Substitutions in a minibinder against Pseudomonas lysozyme

The target is a lysozyme from Pseudomonas: MTYTLSKHGLSAIKASEGCKLSAYQDSAGIWTIGYGTTGKVNGQSINRGMAIDEECAERLLRTSLLTFEKDVNRLVKFIGLTQNQYDALVSLIYNIGTTNFSQSTLLKELNKGNVLQAAEQFLAWCKLTDAKTRQKITSAGLLNRRRLERELFLL

The starting design is a 90-residue minibinder: KIRLFLRLYLILVEEIKDLPEDESEGARVSIEKFFKFMVKLFKGEEITEEDIEEMLELARRRGFSEEEIEELERVLEEFREEQEEIRRRQ

Predicted complex (target, then binder):
């Protein structure tokens, strides 16, 4: 069965990413706008001084989400996937990327039918590299996002 | 614990889902307040006592019992305390 992201799932991702209507550089120096959009907007590279409205930001988000929706549909072999589970997975993959998701214990457990074990694996994706120490540290924000995604997955 | 917070979120999103845009102004304001809190929570930004009170008010207006409000307050304070604990350890 092929799923698409629900309105509730889209709202959760919007909340998780936050929205900035003026271009800014993220922690890696990458020009970013809207709900985490990078690259180009209407053929123009994102750079200093670019501004968009909320409607444009949502369109950009929906466009980028199509790729991740396809990847979840392709990679998840578990037959019993619910809409809530799908939404949680799309939110996760948008944040951690398709490569990390494809290699995750979460996906392996889910494809074996181990739903509860897969749910616990959301919490594994809560680390980022501290720029000062170069060590992986727990991000409180990521941990809270993973907890919400896990609870949605278990509904 | 986080289930009460998720329940409030789902109620607010459902309010907007079925209303015409021009009739949903109060619901839109409520969800915007919730999204501001979620951004703080997911980015690890400081959660203030005012933020918590605002979330509790949203829940009261949606019929959460006083017992549920107490539990929600505890959950929200635990988010705040956990952020401080993680920050201190790092």
């Amino acid at each position: 069965m092929t799923y698409t992201l629900s309105k509730h799932g889209l709202s959760a991702i919007k909340a998780s990413e936050g929205c900035k209507l003026s271009a800014y550089q993220d922690s890696a120096g990458i020009w970013t706008i809207g709900y985490g959009t990078t690259g180009k907007v209407n053929g123009q590279s994102i750079n200093r001084g670019m501004a968009i409205d909320e409607e444009c930001a949502e369109r950009l988000l929906r466009t980028s989400l199509l790729t991740f929706e396809k990847d979840v549909n392709r990679l998840v072999k578990f037959i019993g996937l619910t809409q809530n589970q799908y939404d949680a997975l799309v939110s996760l993959i948008y944040n951690i990327g398709t490569t990390n998701f494809s290699q995750s214990t979460l996906l392996k457990e889910l494809n074996k039918g181990n739903v509860l074990q897969a749910a616990e694996q959301f919490l594994a994706w809560c680390k980022l590299t501290d720029a000062k120490t170069r060590q992986k540290i727990t991000s409180a924000g990521l941990l809270n996002r993973r907890r919400l995604e896990r609870e949605l997955f278990l509904l | 614990k986080i289930r009460l917070f998720l329940r409030l979120y789902l109620i607010l999103v459902e309010e907007i889902k079925d209303l015409p845009e021009d009739e949903s102004e109060g619901a839109r304001v409520s969800i915007e307040k919730f999204f501001k809190f979620m951004v703080k929570l997911f980015k690890g930004e400081e959660i203030t006592e005012e933020d918590i009170e605002e979330m509790l008010e949203l829940a009261r207006r949606r019929g959460f019992s006083e017992e549920e409000i107490e539990e929600l307050e505890r959950v929200l304070e635990e988010f705040r305390e956990e952020q401080e604990e993680i920050r201190r350890r790092q």

All structures and outcomes here come from computation, so better and worse refer to predictions, not measured affinities.

How does the starting design respond to E82D/R89E in its fourth helix?

Result: Predicted affinity is essentially unchanged. The shorter D82 keeps the salt bridge that E82 makes with target R147, and binder position 89 has no steady target contact with either charge. Either acid appears able to reach the arginine. The starting design remains the running best.

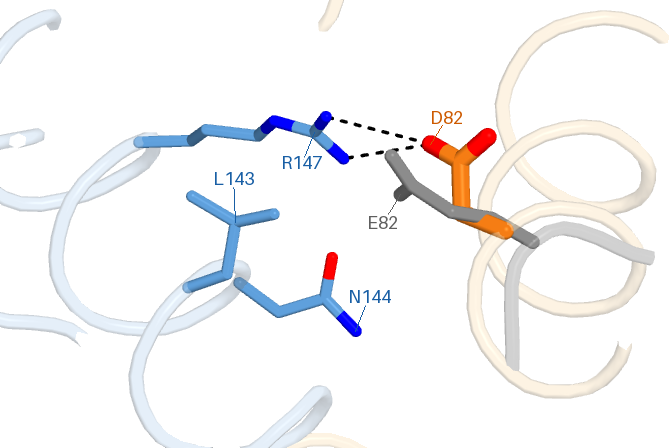
E82D near target L143, N144 and R147, with the old side chain gray, the new one orange and target residues blue. Here and below, any dashes link polar atoms that lie close in one sampled model; the description keeps to bonds found in a majority of the models.

What does L41E, in the binder's second helix, do?

Result: The design underperforms the running best in silico. L41 packs against target N144, whereas the glutamate variant cannot be placed confidently on the target. A charge may be costly where a nonpolar side chain had been sheltered. L41 stays.

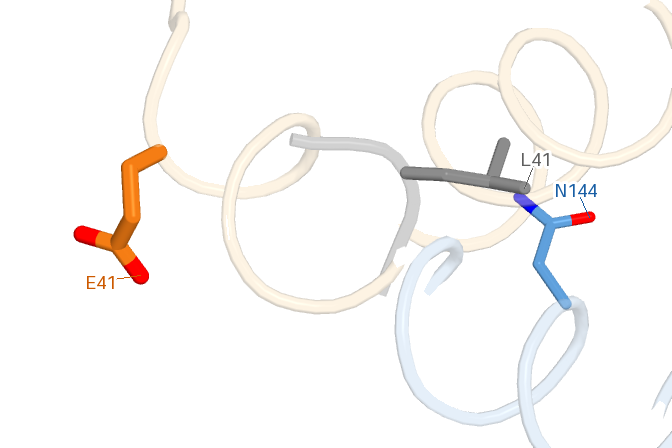
L41E beside target N144, with the variant laid onto the earlier design's pose.

How does F35R/F42L, also in the second helix, compare?

Result: Predicted affinity falls, and the binding mode becomes uncertain. In the running best, F35 rests on target S11 and A15, while F42 lies against target S16, N144, R145 and L148. Adding a charge at one site or shrinking the ring at the other could disturb this packing, but the two effects cannot be separated. Both phenylalanines stay.

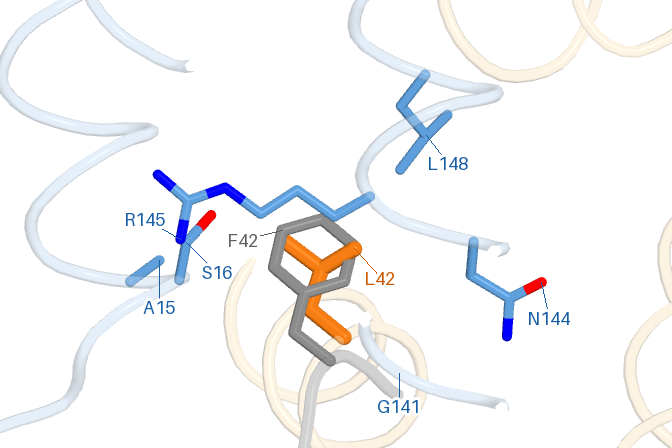
F42L among target A15, S16, G141, N144, R145 and L148.

What happens with Q90S at the binder's C-terminus?

Result: This design underperforms in silico and has no reliable placement. Q90 lies against target I137 and T138 and hydrogen-bonds to the T138 backbone. Serine is also polar, but is probably too short to reach this strand in the same way. Q90 is retained.

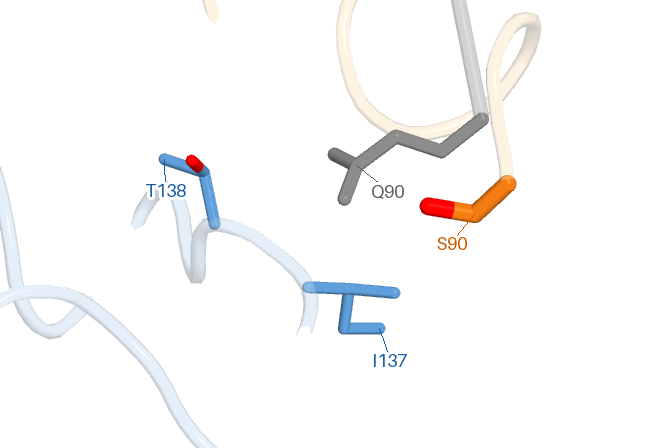
Q90S next to target I137 and T138.

What is the effect of Y9H in the binder's first helix?

Result: Predicted affinity rises. Y9 hydrogen-bonds to the backbone of target H8 and A12 and packs against S11 and A12. Histidine instead hydrogen-bonds to target H8 and S11 and packs against H8, S11 and A12, suggesting that a smaller polar ring suits this helical surface. Binder R3 also picks up target L155 and binder V13 picks up target K7, while binder K43 loses a hydrogen bond to the backbone of target E17. This design becomes the running best.

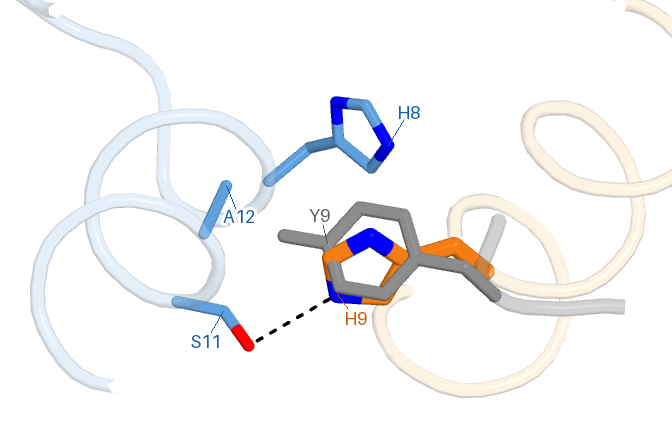
Y9H against target H8, S11 and A12.

How does the running best respond to L6P in the same helix?

Result: Predicted affinity falls sharply. L6 sits against target L148, E151 and L152, and the proline variant yields no dependable complex. Proline lacks both leucine's reach and the backbone NH that a helix needs, so it probably damages the contact and the helix together. L6 stays.

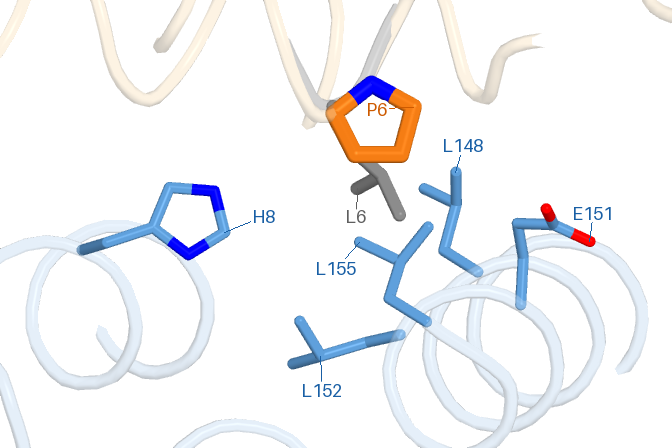
L6P near target H8, L148, E151, L152 and L155, with the variant laid onto the earlier design's pose.

What about F5V, one position earlier?

Result: The design performs about as well as the running best in silico. Valine packs against target L148 just as phenylalanine does, so a ring seems unnecessary here. Binder F79 gains contact with target N144, while binder V13, F35 and V39 lose contact with target K7, K14 and A15, respectively. F5V is not carried forward.

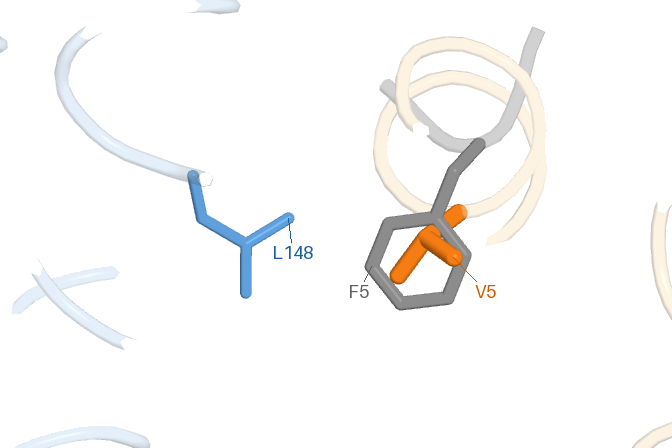
F5V beside target L148.

How does L41V/Q83L, spanning the second and fourth helices, fare?

Result: Predicted affinity drops. V41 still touches target N144, but the backbone hydrogen bond that L41 makes to it in the running best is gone. Q83 only grazes target A140 and N144, whereas L83 packs against A140, and binder F79 settles against target N144 and L148. The lost bond may outweigh the added packing, though neither substitution is tested alone. Neither is kept.

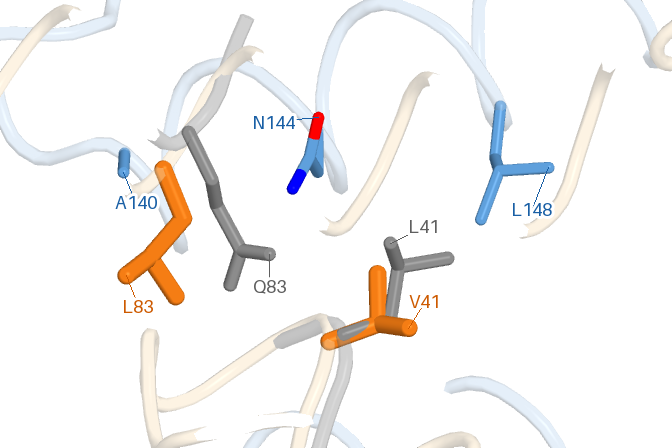
L41V and Q83L around target A140, N144 and L148.

What follows from F42L/I86T, in those same two helices?

Result: The design underperforms by a wide margin in silico, and its position on the target is unresolved. In the running best, F42 bridges target A15 and S16 on one helix and R145 and L148 on another, while I86 covers target T138 and A140. Both substitutions reduce nonpolar bulk. F42L has now appeared in two losing pairs, which raises suspicion without isolating it. Both original residues stay.

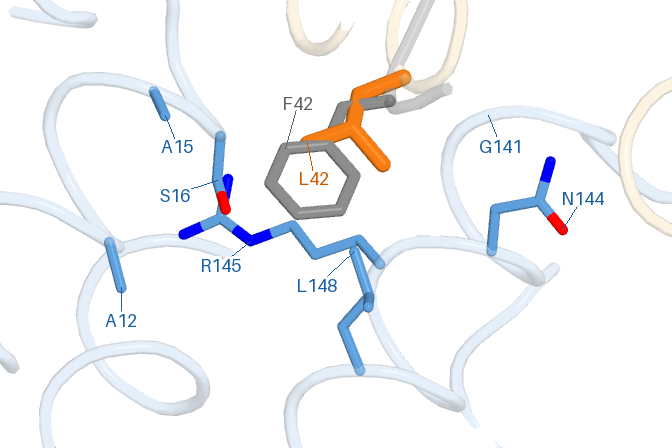
F42L among target A12, A15, S16, G141, N144, R145 and L148.

How does K17E/E82D, in the first and fourth helices, compare?

Result: It outperforms the running best in silico. Binder K17 has no steady target contact, but E17 packs against target K7. Replacing a positive charge with a negative one near a lysine is plausibly favorable, although no salt bridge appears between them. D82, like E82, packs against target R147 and forms a salt bridge with it. The new contact is at position 17, but the gain belongs to the pair, and both are carried forward.

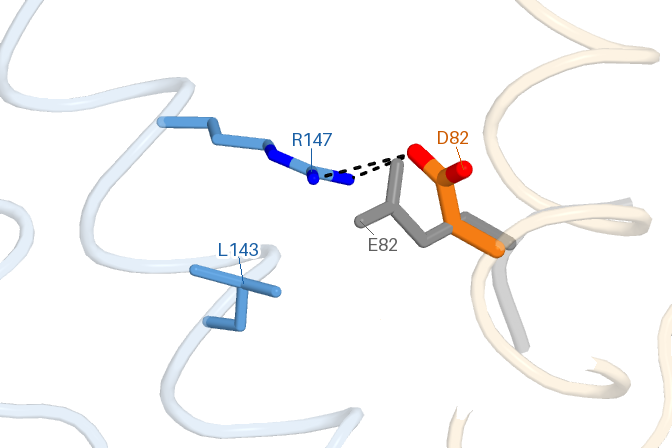
E82D beside target L143 and R147.

What does L10F do in the first helix?

Result: Predicted affinity rises. L10 touches only target H8, whereas phenylalanine keeps that contact and extends to target L152 and L155. The larger ring appears to cover nonpolar surface beyond leucine's reach. Binder V13 also gains contact with target H8, although binder H9 gives up its hydrogen bond to target H8 and its packing against S11. L10F joins the running best.

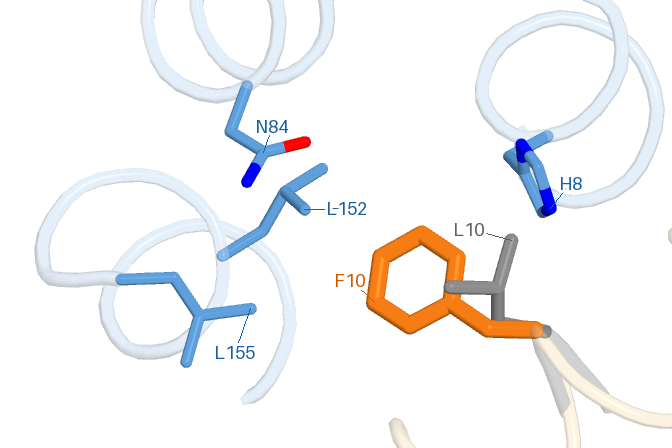
L10F near target H8, N84, L152 and L155.

What happens with R3A/F79A, in the first and fourth helices?

Result: The design underperforms in silico. R3 forms a salt bridge with target E151 and lies against L155, while A3 merely brushes E151. F79 lightly touches target N144 and L148, and A79 makes no lasting contact. Losing the charge pair is a plausible cause, but removing the ring could matter too. R3 and F79 stay.

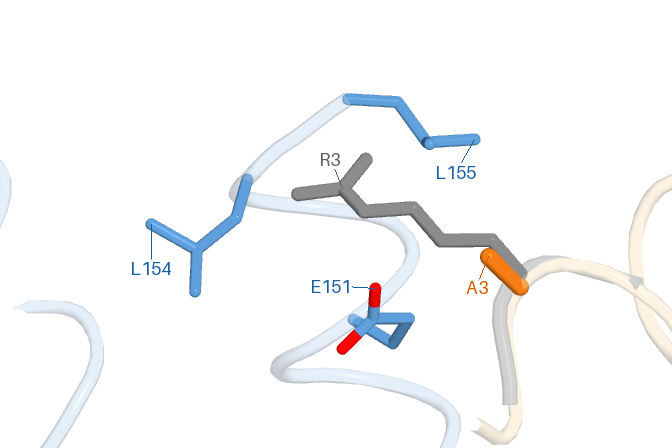
R3A near target E151, L154 and L155.

How does F5M/M38R, in the first and second helices, fare?

Result: Predicted affinity falls. M5 only skims target L148, which F5 packs against. R38 keeps M38's contact with target A15 and also reaches L148, placing a charge by nonpolar side chains. Binder E14 gains a salt bridge to target K7, and other packing appears, but binder F10 loses target L155, binder V39 loses target A15, and binder L41 loses its backbone hydrogen bond to target N144. Either substitution could be responsible, and neither is kept.

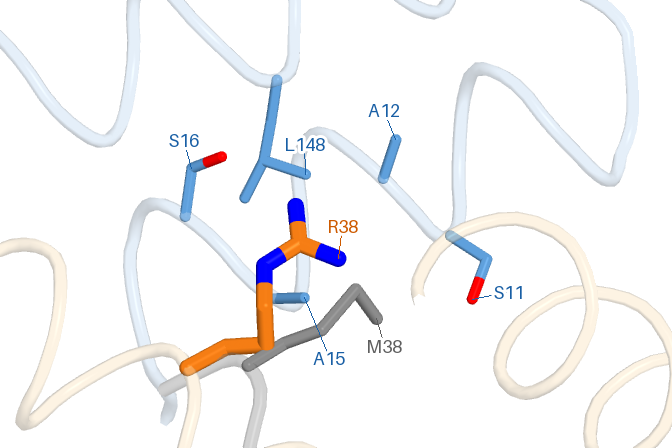
M38R among target S11, A12, A15, S16 and L148.

What is the effect of V13E in the first helix?

Result: Compared with the running best, predicted affinity declines. V13 packs against target H8, whereas glutamate makes only glancing contact with target H8 and S11. A compact nonpolar group seems to suit the histidine ring better than a flexible acid that finds no charged partner. V13 stays.

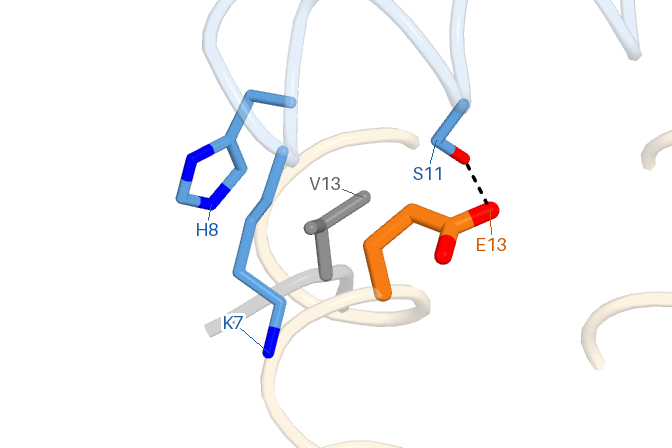
V13E near target K7, H8 and S11.

What does F35A do in the second helix?

Result: This design underperforms in silico. F35 lies against target K14 and A15, but alanine scarcely reaches A15. Binder V39 and F42 also lose target A15, and binder L41 loses its backbone hydrogen bond to target N144. Binder H9 and M38 gain contact with target S11 and L148, respectively, apparently without compensating. Removing the ring may change how the whole helix sits. F35 stays.

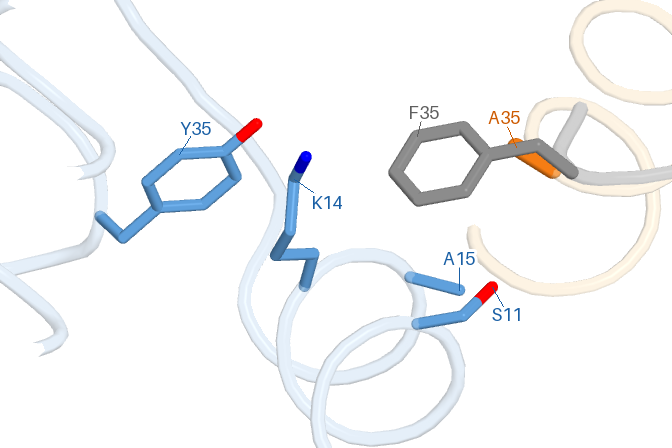
F35A near target S11, K14, A15 and Y35.

What does F35L do at the same position?

Result: Predicted affinity holds about level. Leucine trades the ring's packing against target K14 and A15 for faint contact with S11 and A15. Binder H9, M38 and Q83 gain packing against target S11, A12 and A140, respectively. Direct contacts hardly distinguish leucine from alanine, but the neighboring losses seen with alanine are absent, suggesting that nonpolar bulk helps seat the helix. The running best keeps F35.

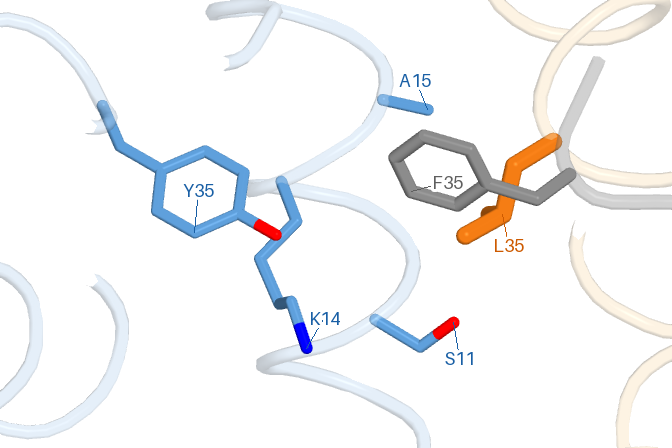
F35L near target S11, K14, A15 and Y35.

How does Q83T, in the fourth helix, compare?

Result: The design outperforms the running best in silico. Q83 only grazes target A140 and N144, whereas T83 hydrogen-bonds to N144. A short side chain with a hydroxyl seems well placed to meet this amide, a bond that leucine could not offer. Binder F79 also packs against target N144 and L148, and binder H9 against target S11. Q83T is carried forward.

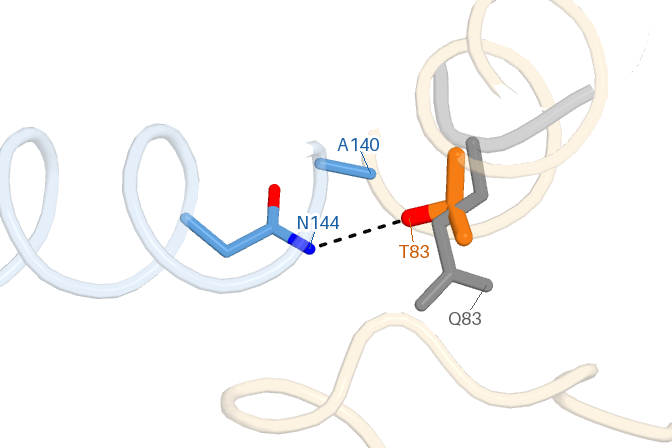
Q83T beside target A140 and N144.

The best design overall carries Y9H/L10F/K17E/E82D/Q83T. It has a confidently modelled interface and far outperforms the starting design in silico.

Its sequence is: KIRLFLRLHFILVEEIEDLPEDESEGARVSIEKFFKFMVKLFKGEEITEEDIEEMLELARRRGFSEEEIEELERVLEEFREDTEEIRRRQ

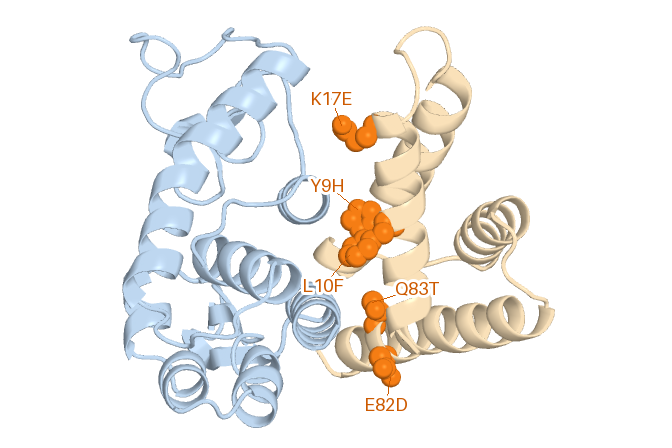
The final complex, with the target pale blue, the binder pale orange and the side chains that differ from the start as orange spheres.

The predictions favor nonpolar coverage of target L148, L152 and L155, supplied by I2, F5, L6 and F10 on the binder's first helix. Position 10 does better with phenylalanine than leucine, while position 5 tolerates valine. Along target K7, H8, S11 and A12, they favor histidine at binder position 9 and valine at 13. Charges in the best design sit near their opposites: binder R3 by target E151, binder E14 and E17 by target K7, and an acid at binder position 82 by target R147.

On the second helix, the predictions favor a bulky nonpolar residue at 35 near target A15 and leucine at 41 against target N144. On the fourth helix and tail, they favor threonine at 83 to hydrogen-bond with target N144 and a long glutamine at 90 to reach the target T138 backbone. Binder R3, M38, F42, F79 and I86 appear worth preserving, although each is changed only as part of a pair.

The substitutions the predictions disfavor are proline at binder position 6, glutamate at 13 or 41, alanine at 35 and serine at 90.